# Shaping a nanobody against an ABM domain protein

The target is an ABM domain-containing protein from Sphingomonadales: MAFSFLSRFRIKGECEDEFLALAREMEVLAQQEPGTLHYKFFRLAEPGMFAVHESFVDQQADEAHMAYAHNRPLIARIVDCMDGAYERELLFDLEPHPKG

The starting nanobody is: QVQLVESGGGLVQAGGSLRLSCAASGRTSSLDAMGWFRQAQGKEREFVATIDFRYGKTYYTNSVKGRFTISRDDATNTVYLQMNSLKPEDTAIYYCAAIRENGVISPGSPENYDYWGQGTQVTVSS

Modelled complex:
């Protein structure tokens, strides 16, 4: 039902202050997006490592989030701040599974 | 469920250029990334370049940075490798590879790629 995932990534040291500002701005904007259920950045225990939890009503809402005009330059700059690859893991609700 | 078909290989003189294409068909909406590996005779398969599909972020092995450019045409599910300033050591079979949805994007690790093409030969003569 919901389309949810966790992304983990490293941020270049020289970009960290900029990344934190961009992350805060993205969180504020996401609160105004129809179809966006949760959008929050986290610092991980390893220095320089971060995560973002994203949750949308469906996959089309994720596509809309990515296409929203004021999001695009912020997302692009965040991605440019990343050092290396990111890992993405889909998340599913802990609802009881249907009978198999 | 995903098929990858490479094209564009051939024989070229050192300093020349080639453009490889990889067309993906089948359940392509399930792909997170596509890229290129190469294998020279008698050597292990080596990472060359990858592009992720969510952000368009590109990754290259050090020996090709500045000479090779990976790109994607979203409309046709085709990924390209523009190879400039070719050297004899670029001679290899070039394989297209793809990472499926929920895969870990670790570009240098062939074990993270779920689908592979049959390869196209690139030969660079001195």
């Amino acid at each position: 039902m919901a389309f949810s995932f966790l992304s983990r990534f490293r941020i270049k040291g020289e970009c960290e202050d900029e990344f934190l500002a961009l992350a805060r701005e993205m969180e504020v904007l996401a609160q105004q997006e129809p179809g966006t259920l949760h959008y929050k950045f986290f610092r991980l225990a390893e220095p320089g490592m971060f995560a973002v939890h994203e949750s949308f009503v469906d996959q089309q809402a994720d596509e809309a989030h990515m296409a929203y005009a004021h999001n695009r330059p912020l997302i692009a700059r965040i991605v440019d701040c990343m050092d290396g690859a990111y890992e993405r893991e889909l998340l599913f609700d802990l609802e009881p599974h249907p009978k198999g | 469920q995903v098929q990858l078909v490479e094209s564009g290989g051939g024989l070229v003189q050192a300093g020349g250029s080639l453009r490889l294409s990889c067309a993906a068909s089948g359940r392509t909406s399930s792909l997170d990334a596509m890229g290129w590996f190469r294998q020279a005779q008698g050597k292990e398969r080596e990472f060359v370049a990858t592009i992720d599909f969510r952000y368009g972020k590109t990754y290259y092995t050090n020996s090709v940075k500045g000479r090779f450019t990976i790109s994607r045409d979203d409309a046709t599910n085709t990924v390209y490798l523009q190879m400039n300033s070719l050297k004899p050591e670029d001679t290899a079979i070039y394989y297209c590879a793809a990472i499926r949805e929920n895969g870990v994007i670790s570009p240098g690790s062939p074990e993270n790629y779920d689908y592979w093409g049959q390869g196209t030969q690139v030969t660079v003569s001195s």

Numbering runs sequentially along each chain, not by an antibody scheme. All structures and binding outcomes here come from computation, not measurement.

The site combines target helix residues, including Asp62, Met66, Ile75 and Val79, with a loop around Met82 to Tyr86 that continues into a strand, Glu87 to Leu90. The nanobody's CDR2 covers the helices and loop, and its Arg54 forms salt bridges with target Glu54 and Asp62. CDR3 lies along the loop and strand. Each design makes one replacement in the parent, the best binder so far.

## CDR2 around target Tyr86

The predicted effect of Tyr55→Pro on binding is strongly unfavorable. The parent's tyrosine rests against target Met66, Ile75, Val79 and Tyr86, a hydrophobic patch well suited to an aromatic ring. With proline, the binder cannot be placed reliably. Lost ring contacts and a constrained backbone are plausible causes.

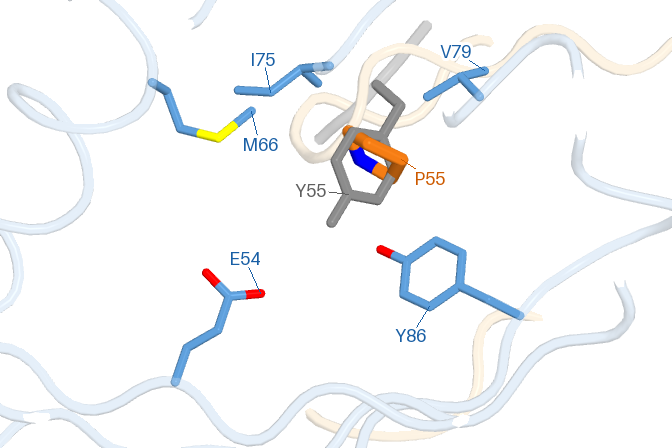
Tyr55→Pro, with the old side chain gray, the new one orange, and target residues including Met66, Ile75, Val79 and Tyr86 blue. In every panel, a dashed line is a polar contact in that particular model; the text follows the consensus of the predictions, so the two can differ.

The Asp52→Val design is a weaker predicted binder than the parent. The aspartate touches target Tyr86 and hydrogen-bonds to it. Valine's side chain cannot make that bond, which may be why no dependable binding pose emerges. The starting sequence remains the parent.

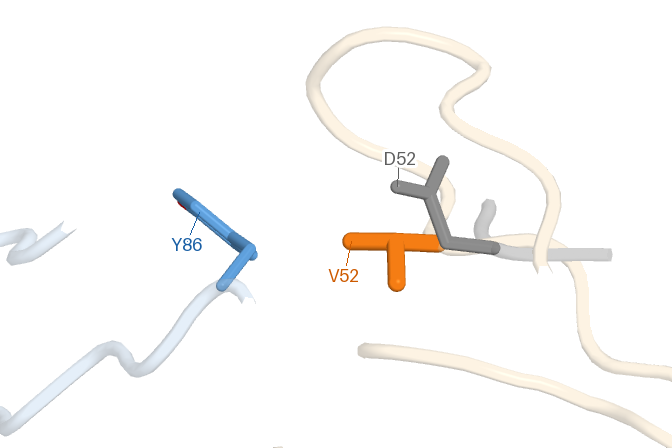
Asp52→Val beside target Tyr86.

## CDR3 along the target strand

With Ile105→Tyr, predicted affinity improves greatly, and this design becomes the parent. Isoleucine contacts target Tyr86, whereas tyrosine reaches both Tyr86 and Arg88 and makes a backbone-to-backbone hydrogen bond with the latter. Binder Gly103 pairs similarly with target Leu90, which loses its contact with binder Asn102, and binder Lys57 gains a hydrogen bond to the backbone of target Met82. The ring appears to help seat CDR3 along the strand.

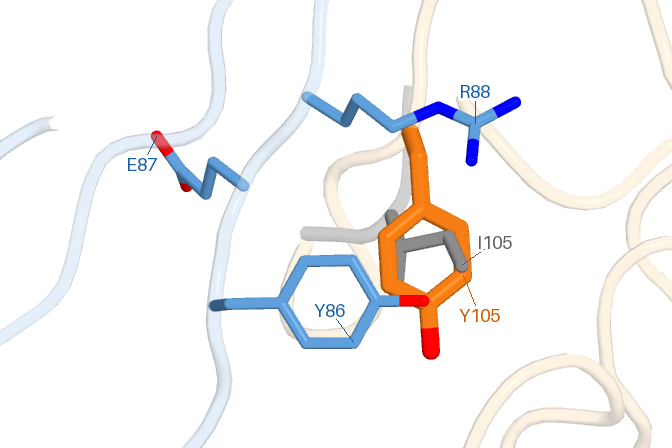
Ile105→Tyr near target Tyr86, Glu87 and Arg88, with the old binder laid onto the new pose.

Gly103→Leu is expected to be very detrimental to affinity. Glycine's backbone bond to target Leu90 disappears, and leucine only grazes target Arg88 and Glu89. Binder Lys57 also loses its bond to target Met82, suggesting that the added bulk shifts more than its immediate neighbors.

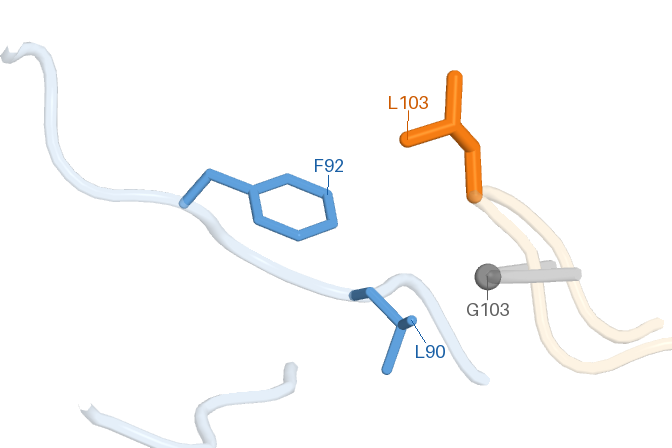
Gly103→Leu near target Leu90 and Phe92.

Against the parent, the computed outcome of Tyr105→Arg is a large loss. Tyrosine's contacts with target Tyr86 and Arg88 give way to a glancing touch on Glu87, and the hydrogen bonds from binder Lys57 and Gly103 go too. A new salt bridge between binder Asp32 and target Arg88 does not compensate. A flexible cation is probably a poor substitute for a ring lying against an arginine.

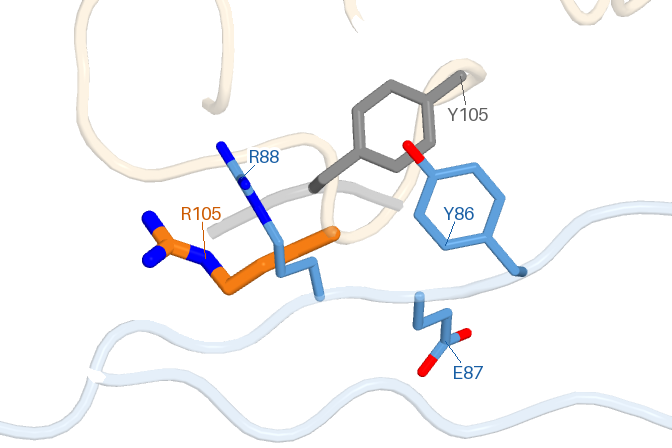
Tyr105→Arg beside target Tyr86, Glu87 and Arg88.

Gly108→Asp produces weaker predicted binding. Neither residue holds a lasting contact with the target, so the effect seems indirect, perhaps through loop shape. Again binder Asp32 gains the bridge to target Arg88 while binder Lys57 and Gly103 lose their hydrogen bonds.

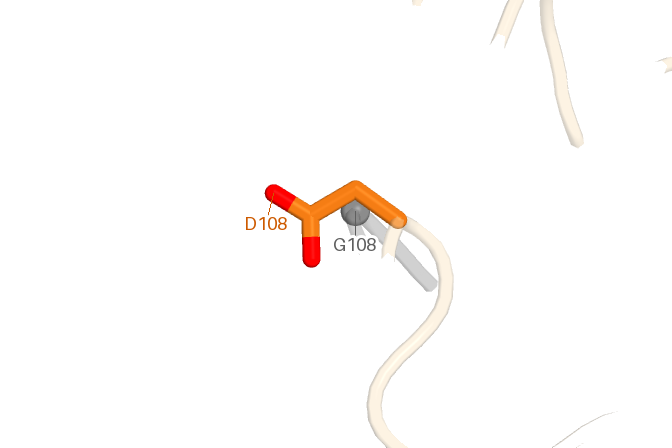
Gly108→Asp, with no target residue close enough to be drawn.

For Gly103→Lys, the modelled effect on binding is unfavorable. Lysine gives up the backbone bond to target Leu90 and merely brushes that residue and target Arg88, so its long side chain offers little in return.

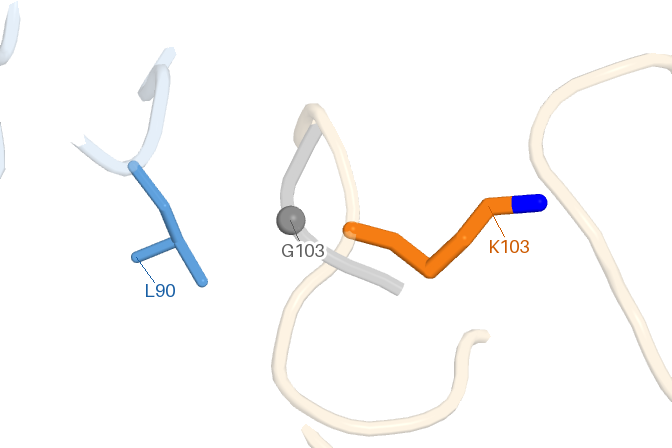
Gly103→Lys beside target Leu90.

Built from the same parent, Gly103→Tyr is predicted to be the weaker binder. It keeps the backbone bond to target Leu90 and adds contact with target Phe92, so the contacts do not explain the loss. The loop may need a backbone conformation that comes more easily to glycine.

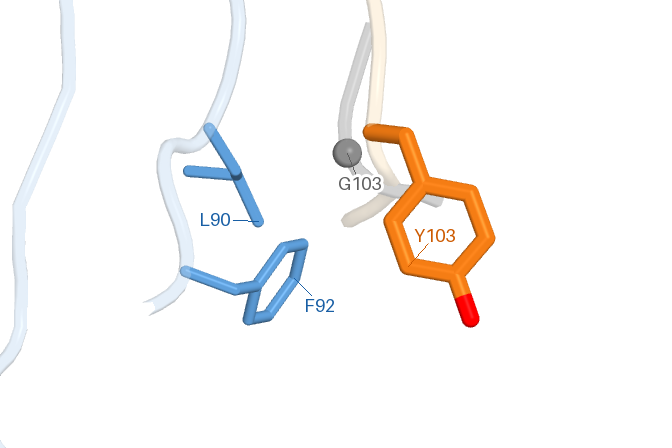
Gly103→Tyr near target Leu90 and Phe92.

## CDR2 at the target loop

With Tyr59→Gly, computed affinity improves, and the replacement joins Tyr105 in the parent. Tyrosine leans on target Gly84 and Ala85, which glycine hardly reaches. Binder Lys57 now settles against target Met82 and Gly84, and binder Tyr55 hydrogen-bonds to target Arg88, although binder Ser106 and Pro107 lose packing against target Glu87 and Ala85, respectively. Removing the ring may let the rest of CDR2 fit more closely.

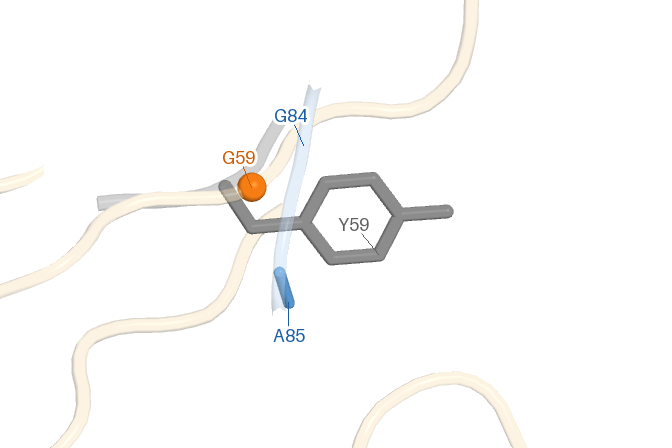
Tyr59→Gly beside target Gly84 and Ala85.

## The side chains surrounding target Tyr86

The expected effect of Tyr105→Trp on affinity is severely detrimental. Tryptophan keeps tyrosine's contacts, also touches target Glu87, and adds a hydrogen bond to the backbone of target Tyr86. Elsewhere, despite some new packing, target Arg88 loses its packing with binder Arg54 and its bond to binder Tyr55, and binder Gly103 unpairs from target Leu90. The larger ring seems to fit at its neighbors' expense.

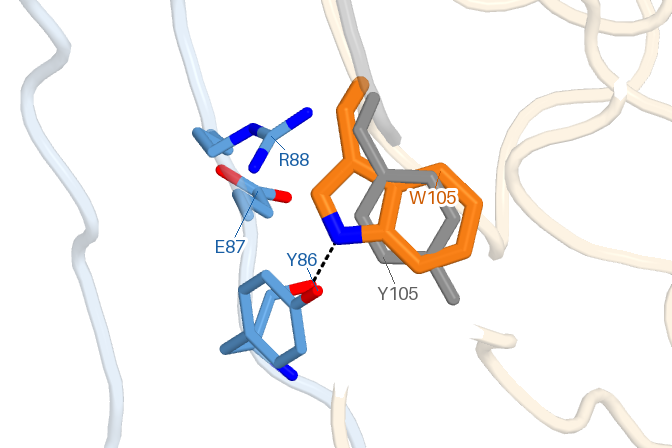
Tyr105→Trp beside target Tyr86, Glu87 and Arg88.

Compared with the parent, Tyr105→Gln is a predicted loss. Glutamine retains the backbone bond and packing with target Arg88 but gives up target Tyr86. Binder Arg54, Tyr55 and Gly103 lose the same interactions as with tryptophan, although Arg54 gains a salt bridge to target Glu54. Backbone pairing alone is apparently not enough here, and the size and shape of the side chain matter too.

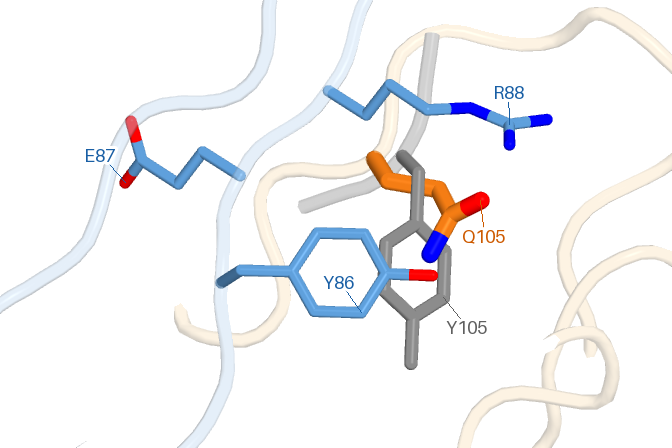
Tyr105→Gln beside target Tyr86, Glu87 and Arg88.

Lys57→Met produces much weaker modelled binding. Lysine lies against target Val79, Met82, Gly84 and Tyr86 and hydrogen-bonds to the backbones of Val79 and Met82. Methionine keeps similar packing, exchanging target Tyr86 for Ala85, but makes neither bond. That points to lysine's amino group, a good partner for backbone carbonyls, as the important feature.

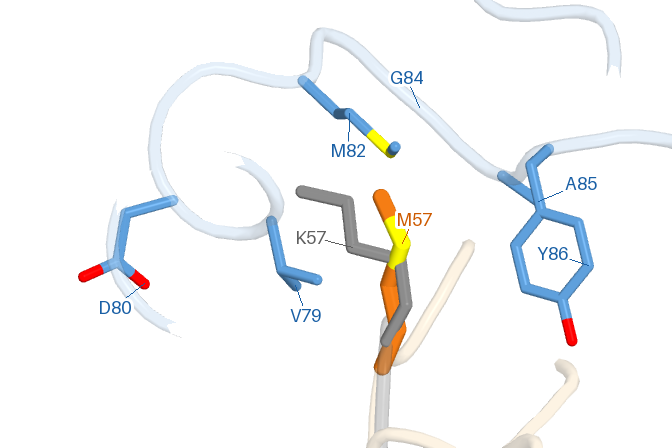
Lys57→Met among target Val79, Met82, Gly84, Ala85 and Tyr86.

The computed effect of Tyr55→Gln is strongly unfavorable. Glutamine still touches target Tyr86 but loses target Met66, Ile75 and Val79, along with the hydrogen bond to target Arg88. Taken with the proline result, this suggests the patch needs a large, mostly nonpolar side chain.

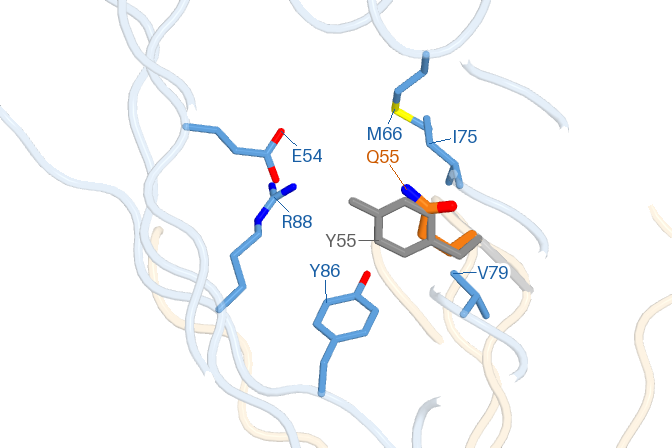
Tyr55→Gln among target Met66, Ile75, Val79, Tyr86 and Arg88.

## CDR3 near target Glu89 and Leu90

The Val104→Asp design is a stronger predicted binder than the parent and takes its place. Valine only skims target Arg88, whereas aspartate lies against target Glu89 and hydrogen-bonds to the backbone of target Leu90. Binder Arg54 also regains its salt bridge to target Glu54. These gains apparently outweigh a lost salt bridge between binder Lys65 and target Asp83, and lost hydrogen bonds from binder Gly103 and Ser106 to target Leu90 and Glu87.

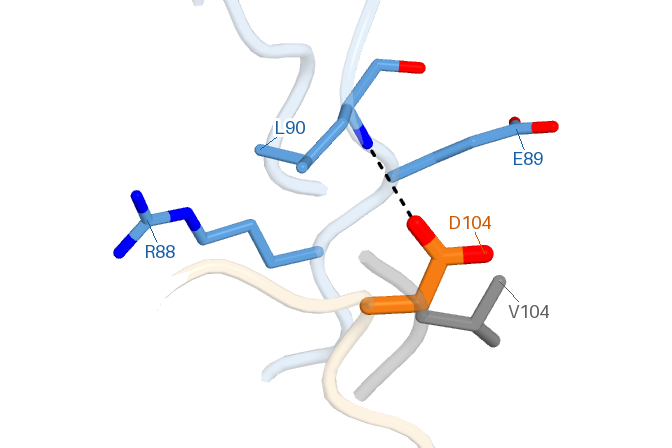
Val104→Asp beside target Arg88, Glu89 and Leu90.

With Asp104→Lys, predicted affinity falls. Lysine loses the bond to target Leu90 and scarcely contacts target Arg88 and Glu89. Binder Gly103 and Ser106 recover their hydrogen bonds, while binder Arg54 loses its bridge to target Glu54. Accepting a backbone hydrogen bond seems more useful here than offering target Glu89 an opposite charge.

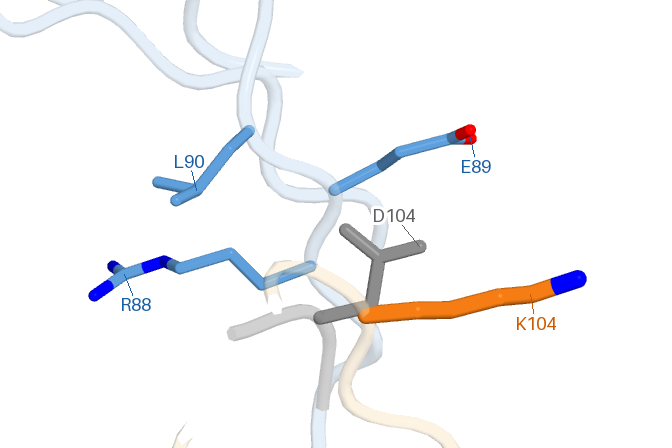
Asp104→Lys beside target Arg88, Glu89 and Leu90.

Gly103→Pro is expected to be detrimental to affinity. In this parent glycine makes only faint contact with target Leu90, and proline is similarly marginal against target Arg88 and Leu90. The contacts explain little, but the result fits a need for glycine's small size or flexibility.

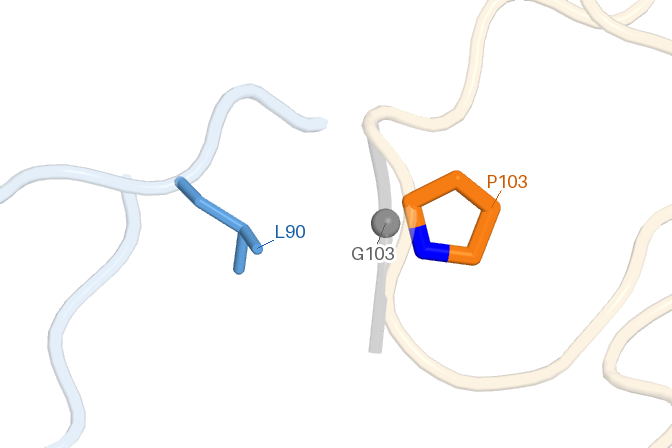
Gly103→Pro beside target Leu90.

## The whole interface

The best design carries Tyr59→Gly, Val104→Asp and Ile105→Tyr. Its interface is confidently modelled, and it is predicted to bind far better than the starting nanobody.

Its sequence is: QVQLVESGGGLVQAGGSLRLSCAASGRTSSLDAMGWFRQAQGKEREFVATIDFRYGKTGYTNSVKGRFTISRDDATNTVYLQMNSLKPEDTAIYYCAAIRENGDYSPGSPENYDYWGQGTQVTVSS

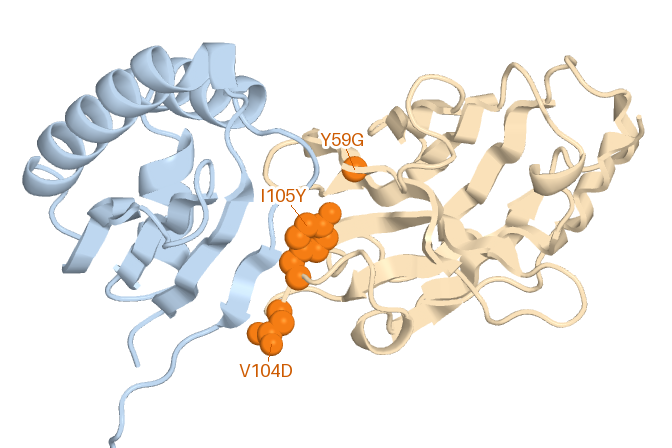
The final complex, with the target pale blue, the binder pale orange, and side chains that differ from the start as orange spheres.

The predictions favor a binder that surrounds target Tyr86 and hydrogen-bonds to the backbone on either side of it. In CDR2, that means an aromatic Tyr55 on the hydrophobic helical patch, Asp52 bonding to target Tyr86, and Lys57 donating to the backbones of target Val79 and Met82. Binder Arg54 bridges to target Glu54 and Asp62, though no replacement tests it. In CDR3, they favor Tyr105 against target Tyr86 and Arg88, and an acceptor such as Asp104 for the backbone of target Leu90.

Elsewhere on the binder they favor glycine: over tyrosine at 59, over aspartate at 108, and over every alternative tried at 103. They argue against removing the ring at 55, nonpolar replacements at 52 or 57, positive charge at 104 or 105, and a larger ring at 105, even one that makes more local contacts.